The starting design was a 64-residue helical minibinder that laid two helices and their connecting loop against the phosphocarrier protein HPr from a Planctomycetaceae bacterium.

Target sequence: MTAATQELPQGPGPLTARRRVVFTRASGLHLRPADQLVRRAAAFQADIWLEGPGGRASGKSLLDLMVLAAACGTMLEIEARGPDAEEAVAALAALIGTGFEASEEGGHYAR

Starting design: MSERKRFLKEKLLDLIRYAIENFDKNDPEAHFIADALKKDVRVRFPDDPEAREAIERLVRKLSQ

Predicted starting complex, target first:
């Protein structure tokens, strides 16, 4: 009954990935890095959440991320669920862990 | 409106105000940020005139 006719994409099925990362940006998760995070998360099919001392936020909602308000040194747990969950947590962990300096190719700076 | 939702509205208005004061149309990321805030207004506060007026002011500033 549930296999072939899911009304949603098949993506939020069996795959869940989690990754812990320390937020390393000295100036914190202000509006510009939060926007970068939202845009990176939007490239993935998976549902994405970040959890820290300030609560749980959707990685695809700018408002949620601004409420999360991660400071430098904050431990975050990234959780993703969907067909590309592992890739999603890896990409976001890299972005967060490098303090948003990891955008060597795919950023808004691509031609 | 619930206490959580009011908190979210105040945060959203603060972010919009910050953007109005600190971004202009020459900022390469300004339109992405405005679009994201506009989405949050539309999804979370669809019938809130204060939020609507705030986001409209931001959008107009970036369109000049």
């Amino acid at each position: 009954m549930t296999a072939a006719t899911q009304e949603l994409p098949q993506g939020p099925g069996p795959l869940t990935a989690r990754r812990r990362v320390v937020f390393t940006r000295a100036s914190g998760l202000h509006l510009r890095p939060a926007d970068q995070l939202v845009r990176r998360a939007a490239a993935f099919q998976a549902d994405i959440w970040l959890e820290g001392p300030g609560g749980r936020a959707s990685g695809k909602s700018l408002l949620d991320l601004m409420v999360l308000a991660a400071a430098c040194g904050t431990m975050l747990e990234i959780e993703a669920r969907g067909p590309d969950a592992e890739e999603a947590v890896a990409a976001l962990a890299a972005l967060i862990g490098t303090g948003f300096e990891a955008s060597e190719e795919g950023g808004h700076y691509a031609r | 409106m619930s206490e959580r939702k009011r908190f979210l509205k105040e945060k959203l208005l603060d972010l919009i105000r910050y953007a109005i004061e600190n971004f202009d149309k020459n900022d390469p990321e300004a339109h992405f940020i405005a679009d994201a805030l506009k989405k949050d207004v539309r999804v979370r506060f669809p019938d809130d005139p204060e939020a609507r007026e705030a986001i409209e002011r931001l959008v107009r500033k970036l369109s000049q």

The binder's first helix covered the target's hydrophobic Leu31, Leu63, Met66 and Val67. Its loop and second helix met target Leu62 and the charged Arg32, Asp35, Arg39 and Asp64. All structures and changes in binding described here were predicted by computation, not measured.

Trial 1 made the substitution D40V in the second helix, where Asp40 had packed against target Leu63 and hydrogen-bonded to its backbone. With D40V in place, the target was predicted to be engaged far worse than by the starting design. No reliable binding arrangement emerged, probably because valine cannot accept the backbone hydrogen bond.

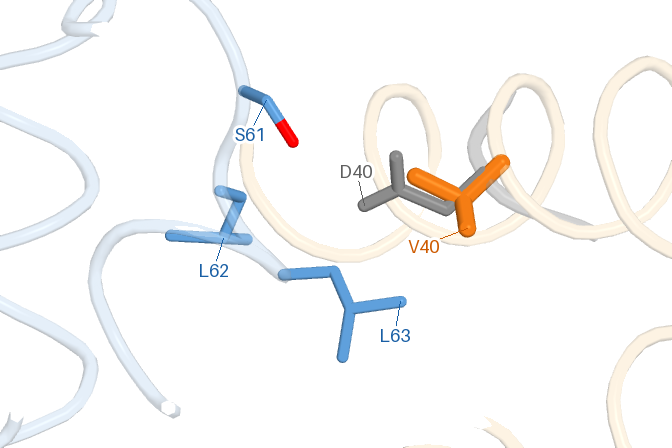
D40V overlaid on the earlier pose near target Ser61, Leu62 and Leu63, with the old side chain gray, the new one orange and target residues blue. Dashes in these pictures mark polar contacts in a single prediction; the description keeps to bonds found in a majority of the models.

Trial 2 introduced F32S in the same helix, replacing a ring that lay against target Arg39. The substitution favored predicted binding and was carried forward. Ser32 still touched Arg39 and added a hydrogen bond to target Asp35, suggesting that a small hydroxyl suited this charged patch better than an aromatic ring.

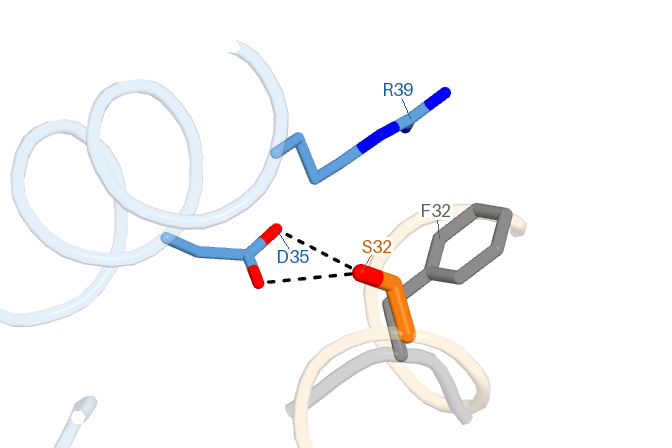
F32S beside target Asp35 and Arg39.

Trial 3 tested L12K in the first helix, where Leu12 rested on target Leu63. The variant was predicted to bind far worse than the running best. It could not be placed on the target with confidence, plausibly because a charge is costly to bury against a leucine.

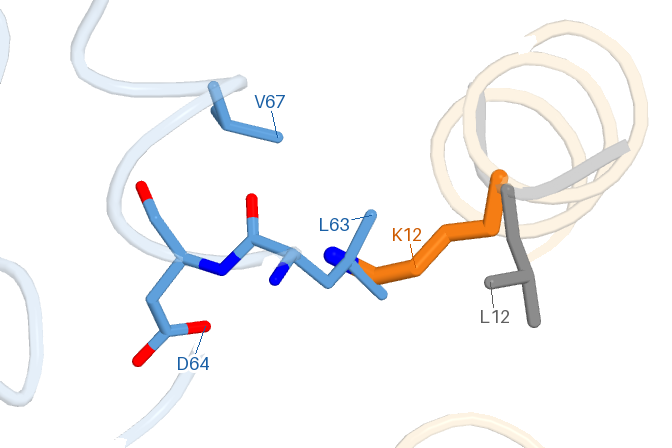
L12K overlaid on the earlier pose near target Leu63, Asp64 and Val67.

Trial 4 made A36G, removing a second-helix methyl group that contacted target Leu62. This strengthened the modelled interaction, and the substitution was kept. Gly36 only grazed Leu62, so the contacts did not explain the gain.

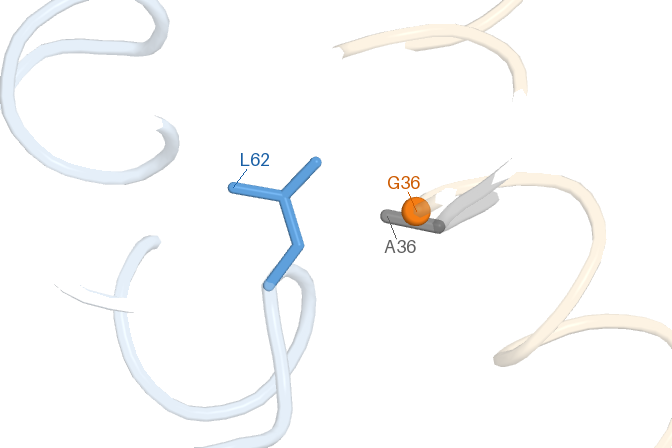
A36G beside target Leu62.

Trial 5 introduced A19M at a first-helix position with no consistent target contact. The target was predicted to be engaged worse than by the running best. Met19 did reach target Leu31, but an added hydrophobic contact was evidently not enough in these surroundings.

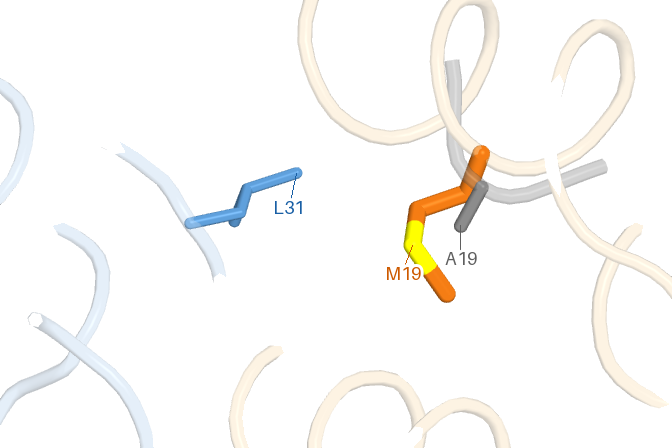
A19M beside target Leu31.

Trial 6 tested F23W in the loop, where Phe23 leaned on target Leu31. The substitution disfavored computed binding. Trp23 lost that contact and only brushed target Arg32, perhaps because the larger ring did not fit the same space.

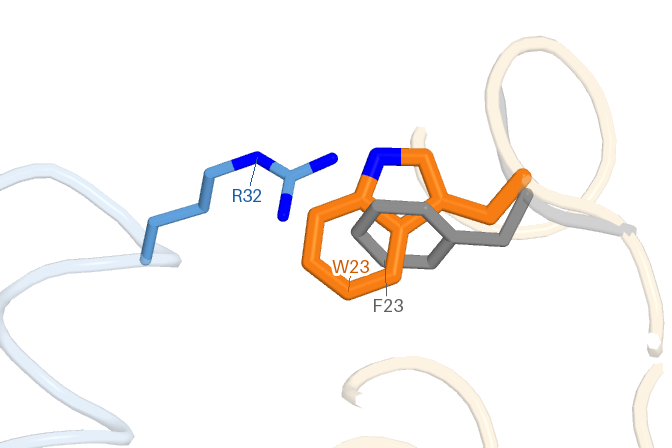
F23W near target Arg32, with the old binder overlaid on the new pose.

Trial 7 made E29D in the second helix, where Glu29 lay along target Arg32 and formed a salt bridge with it. The variant was predicted to bind better and became the running best. Asp29 bridged both Arg32 and Arg39 of the target. The second ion pair apparently outweighed both the nearby like charge of target Asp35 and the loss of contact between binder Phe23 and target Leu31.

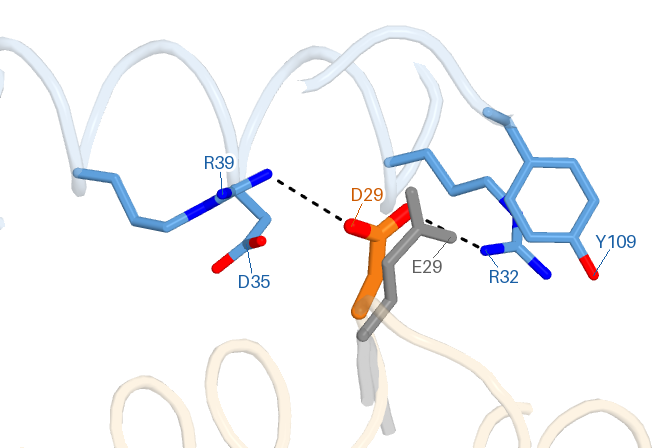
E29D among target Arg32, Asp35, Arg39 and Tyr109.

Trial 8 combined L8V and D29V. Leu8, in the first helix, had touched target Leu63, while Asp29 had paired with the two arginines. Together the substitutions weakened the predicted interaction. Val8 still met Leu63, but Val29 made neither salt bridge, and binder Phe7 left target Val67. The missing ion pairs were a plausible cause, although the two substitutions could not be separated.

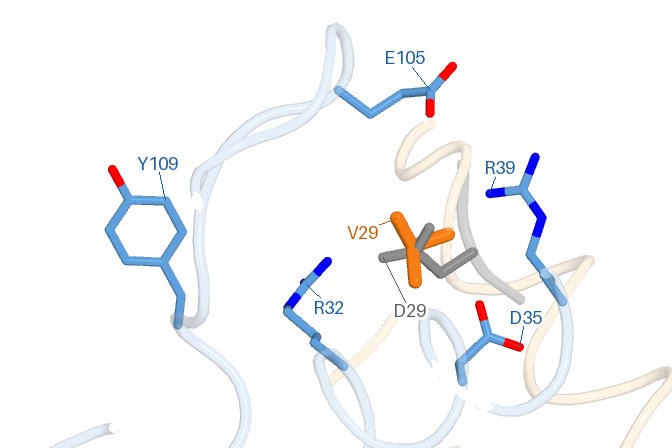
D29V among target Arg32, Asp35, Arg39, Glu105 and Tyr109.

Trial 9 paired A19M with F23G. In the running best, Ala19 grazed target Leu31 and Phe23 lay against target Arg32. With both substitutions in place, the modelled target was engaged better, and both were retained. Met19 packed against Leu31 and also Tyr109 in the target's C-terminal tail, which Gly23 touched lightly. Binder Tyr18 gained contact with Tyr109 and a hydrogen bond to the backbone of target Ala110, while binder Asp14 formed a salt bridge with target Arg111.

Removing the ring may have made room for the methionine and the tail, which would account for the contrast with trial 5. However, F23G was not tested alone, and E29D had been added in the meantime.

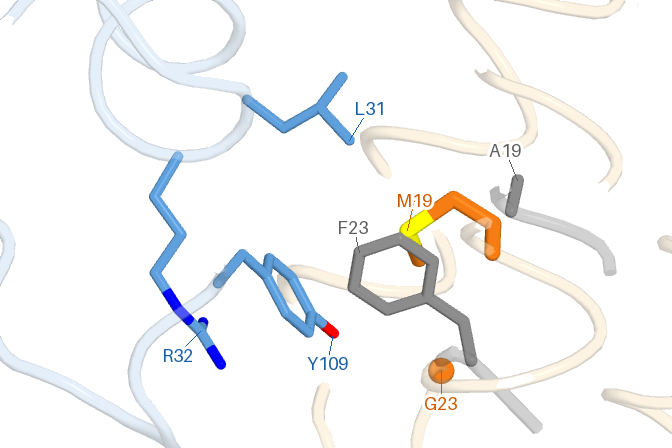
A19M and F23G near target Leu31, Arg32 and Tyr109.

Trial 10 introduced R44L in the second helix, where Arg44 formed a salt bridge with target Asp64. The substitution was unfavorable for predicted binding. Leu44 scarcely reached target Leu63, and binder Lys11 lost contact with target Met66. A marginal hydrophobic contact seemed a poor exchange for an ion pair.

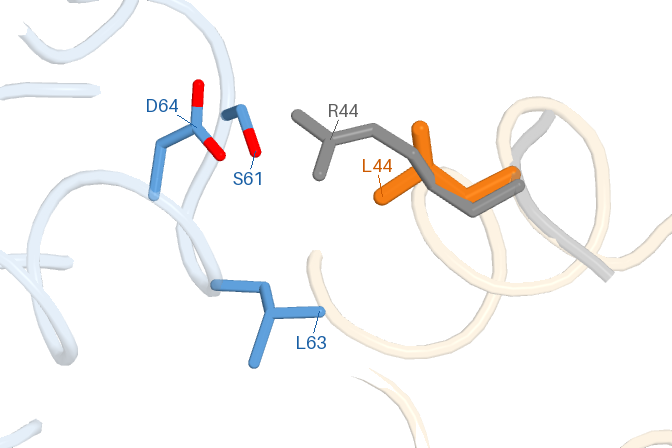
R44L near target Ser61, Leu63 and Asp64.

Trial 11 tested D40L. By this stage, Asp40 hydrogen-bonded to target Ser61 and the backbone of Leu62 and Leu63, besides packing against Leu63. The variant was predicted to bind far worse than the running best. As with valine, no dependable pose was found. A carboxylate is well suited to accepting hydrogen bonds from the exposed backbone amides at the start of a helix, and the loss of this anchor probably explained both results.

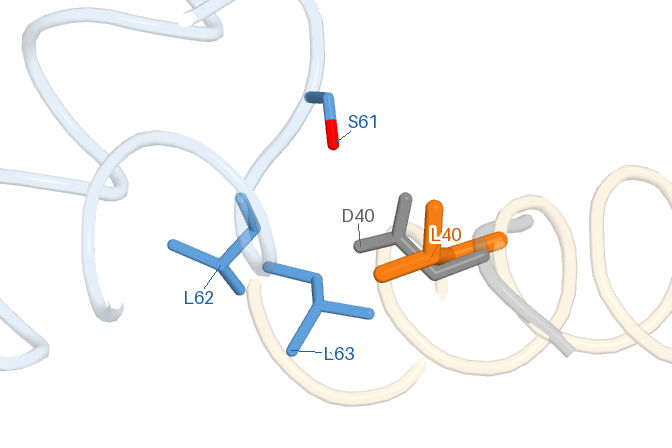
D40L overlaid on the earlier pose near target Ser61, Leu62 and Leu63.

Trial 12 made L37A, shortening a second-helix side chain that packed against target Leu62. This greatly weakened the computed interaction. Ala37 hardly reached Leu62. Binder Leu15 picked up that contact, but both it and Lys11 lost target Met66. The truncation likely left a cavity that disturbed the surrounding packing.

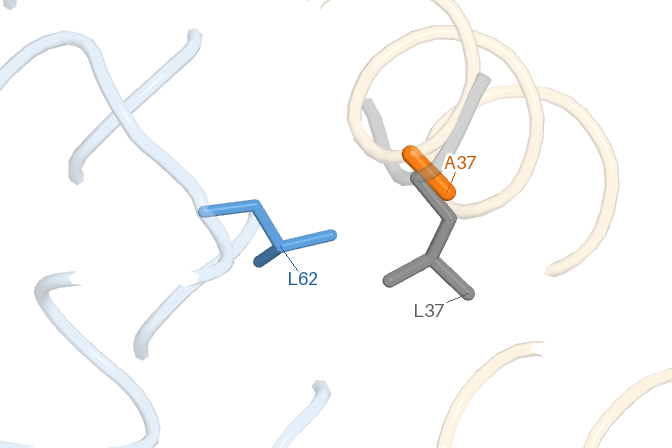
L37A beside target Leu62.

Trial 13 introduced L12M at the leucine resting on target Leu63. The target was predicted to be engaged about as well as by the running best, which stayed unchanged. Met12 preserved the contact. Taken with the lysine result, this suggested that the position needed nonpolar character more than leucine's exact shape.

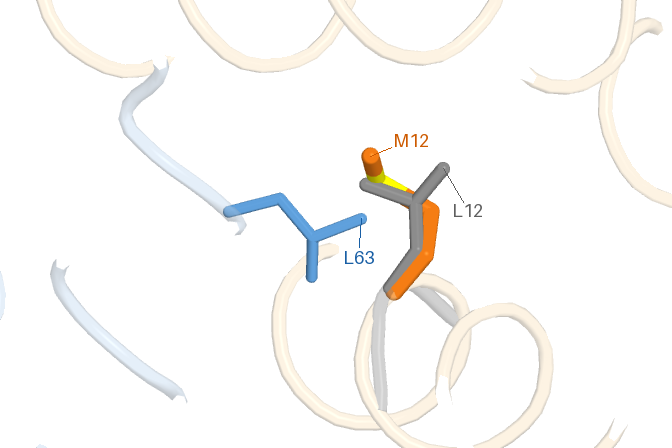
L12M beside target Leu63.

Trial 14 combined L8V and L15Q in the first helix. Leu8 had contacted target Leu63, and Leu15 had spanned target Leu31 and Met66. The pair disfavored modelled binding. Val8 kept Leu63, whereas Gln15 kept only Leu31. Binder Lys11 replaced Phe7 against target Val67, and binder Asp27 gained a hydrogen bond to target Tyr109. A polar amide may have suited this hydrophobic patch poorly, but L8V could also have contributed, since Phe7 lost its contact in both variants containing it.

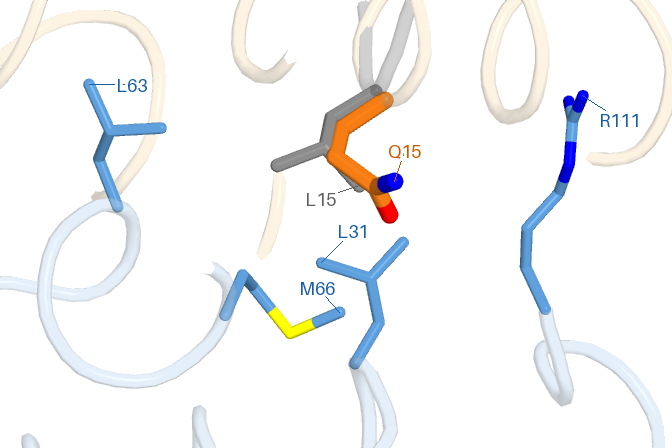
L15Q among target Leu31, Leu63, Met66 and Arg111.

Trial 15 tested L8F, enlarging the side chain that touched target Leu63. The variant was predicted to bind about equally and was not adopted. Phe8 reached both Leu63 and Val67 of the target, while binder Asp40 lost its hydrogen bond to the backbone of target Leu62. The gain and loss may have offset each other.

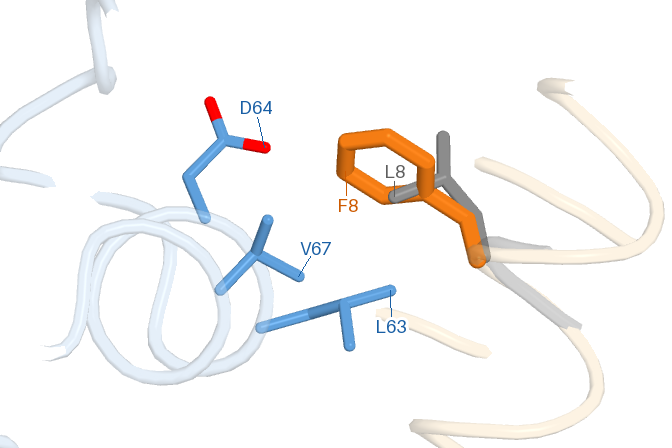
L8F near target Leu63, Asp64 and Val67.

Trial 16 paired D27N with D40E. Asp27, in the loop, had formed a salt bridge with target Arg32, and Asp40 had hydrogen-bonded to target Ser61, Leu62 and Leu63. The pair left the predicted interaction essentially unchanged and was not carried forward. Glu40 kept all those hydrogen bonds, consistent with a need for a carboxylate. Asn27 gave up its salt bridge and only grazed target His108. Binder Asp14 and Asp29 lost their bridges to target Arg111 and Arg39, respectively. Possible compensation came from Asp29 no longer lying near target Asp35, and from new contacts of binder Asp24 with target Tyr109 and binder Arg44 with target Leu63.

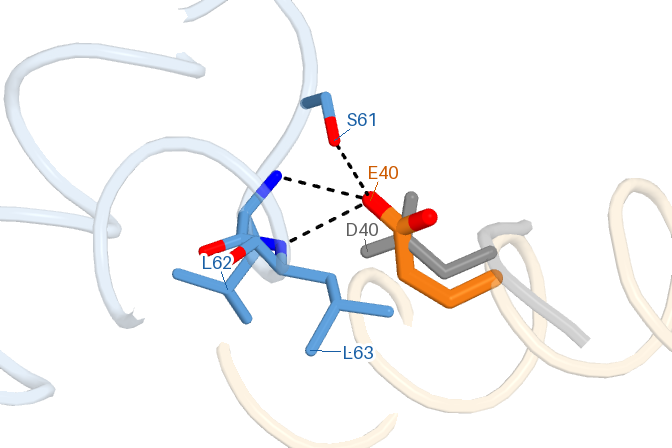
D40E beside target Ser61, Leu62 and Leu63.

Trial 17 made L15V at the leucine spanning target Leu31 and Met66. In the prediction, the target was engaged worse than by the running best. Val15 retained only Leu31, and new contacts from binder Lys11 to target Val67 and from binder Asp24 and Asp27 to target Tyr109 did not compensate. Because glutamine had also lost Met66, the position appeared to need both reach and hydrophobicity.

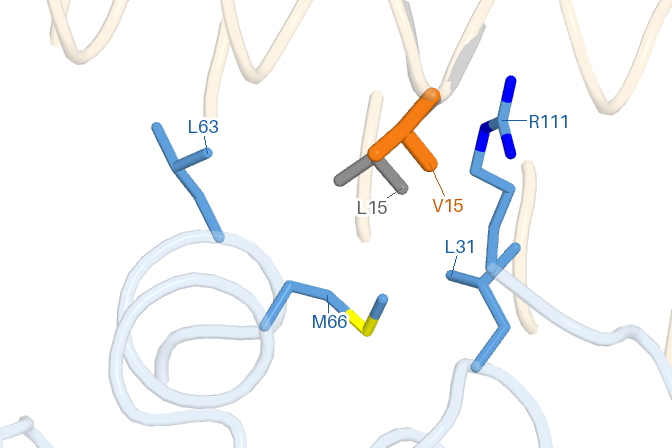
L15V among target Leu31, Leu63, Met66 and Arg111.

Trial 18 introduced L8A, trimming the side chain that lay against target Leu63. The substitution had a roughly neutral influence on predicted binding and was not kept. Ala8 made only slight contact with Leu63, and binder Tyr18 lost target Leu31. With both alanine and phenylalanine tolerated, packing from position 8 seemed to contribute little.

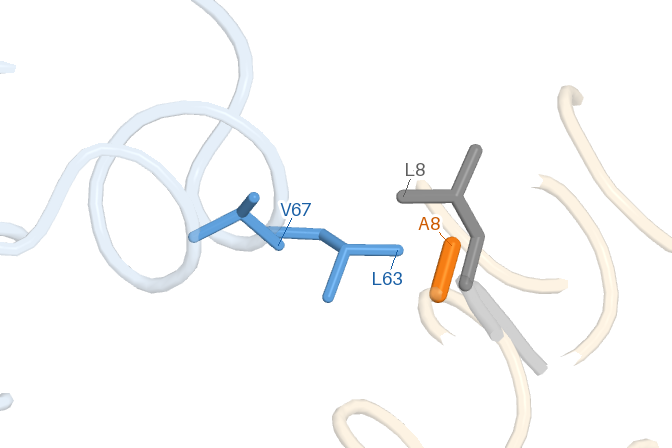
L8A near target Leu63 and Val67.

The best design overall was that of trial 9, carrying A19M, F23G, E29D, F32S and A36G. It was predicted to bind far better than the starting design, through a confidently modelled interface.

Final design: MSERKRFLKEKLLDLIRYMIENGDKNDPDAHSIADGLKKDVRVRFPDDPEAREAIERLVRKLSQ

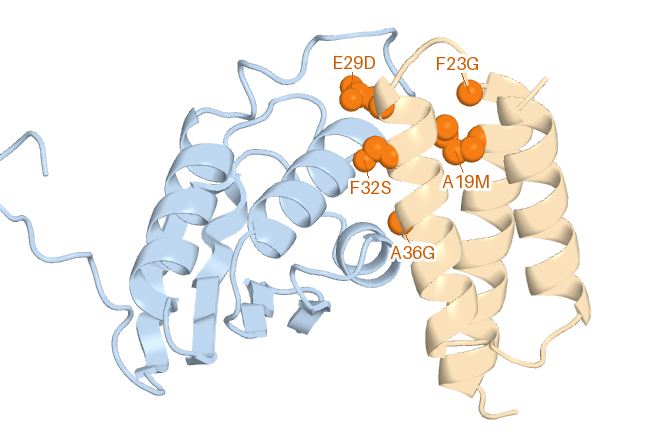
The final complex, with the target pale blue, the binder pale orange and side chains that differ from the start shown as orange spheres.

For this target, the predictions favored a carboxylate at binder position 40, facing target Ser61 and the backbone of Leu62 and Leu63. Around that anchor they favored hydrophobic packing: leucine at 37 against target Leu62, leucine or methionine at 12 against target Leu63, and leucine at 15 across target Leu31 and Met66. The target's charged residues were best met by aspartate at 29 for Arg32 and Arg39, serine at 32 for Asp35 and Arg39, and arginine at 44 for Asp64. Methionine at 19 together with glycine at 23 was favored and brought contacts with the target's tail. Glycine was preferred to alanine at 36, and position 8 was comparatively permissive.

The predictions most strongly disfavored an aliphatic side chain at 40, lysine at 12 and alanine at 37. They also argued against valine at 15, leucine at 44, tryptophan at 23, and methionine at 19 while Phe23 remained.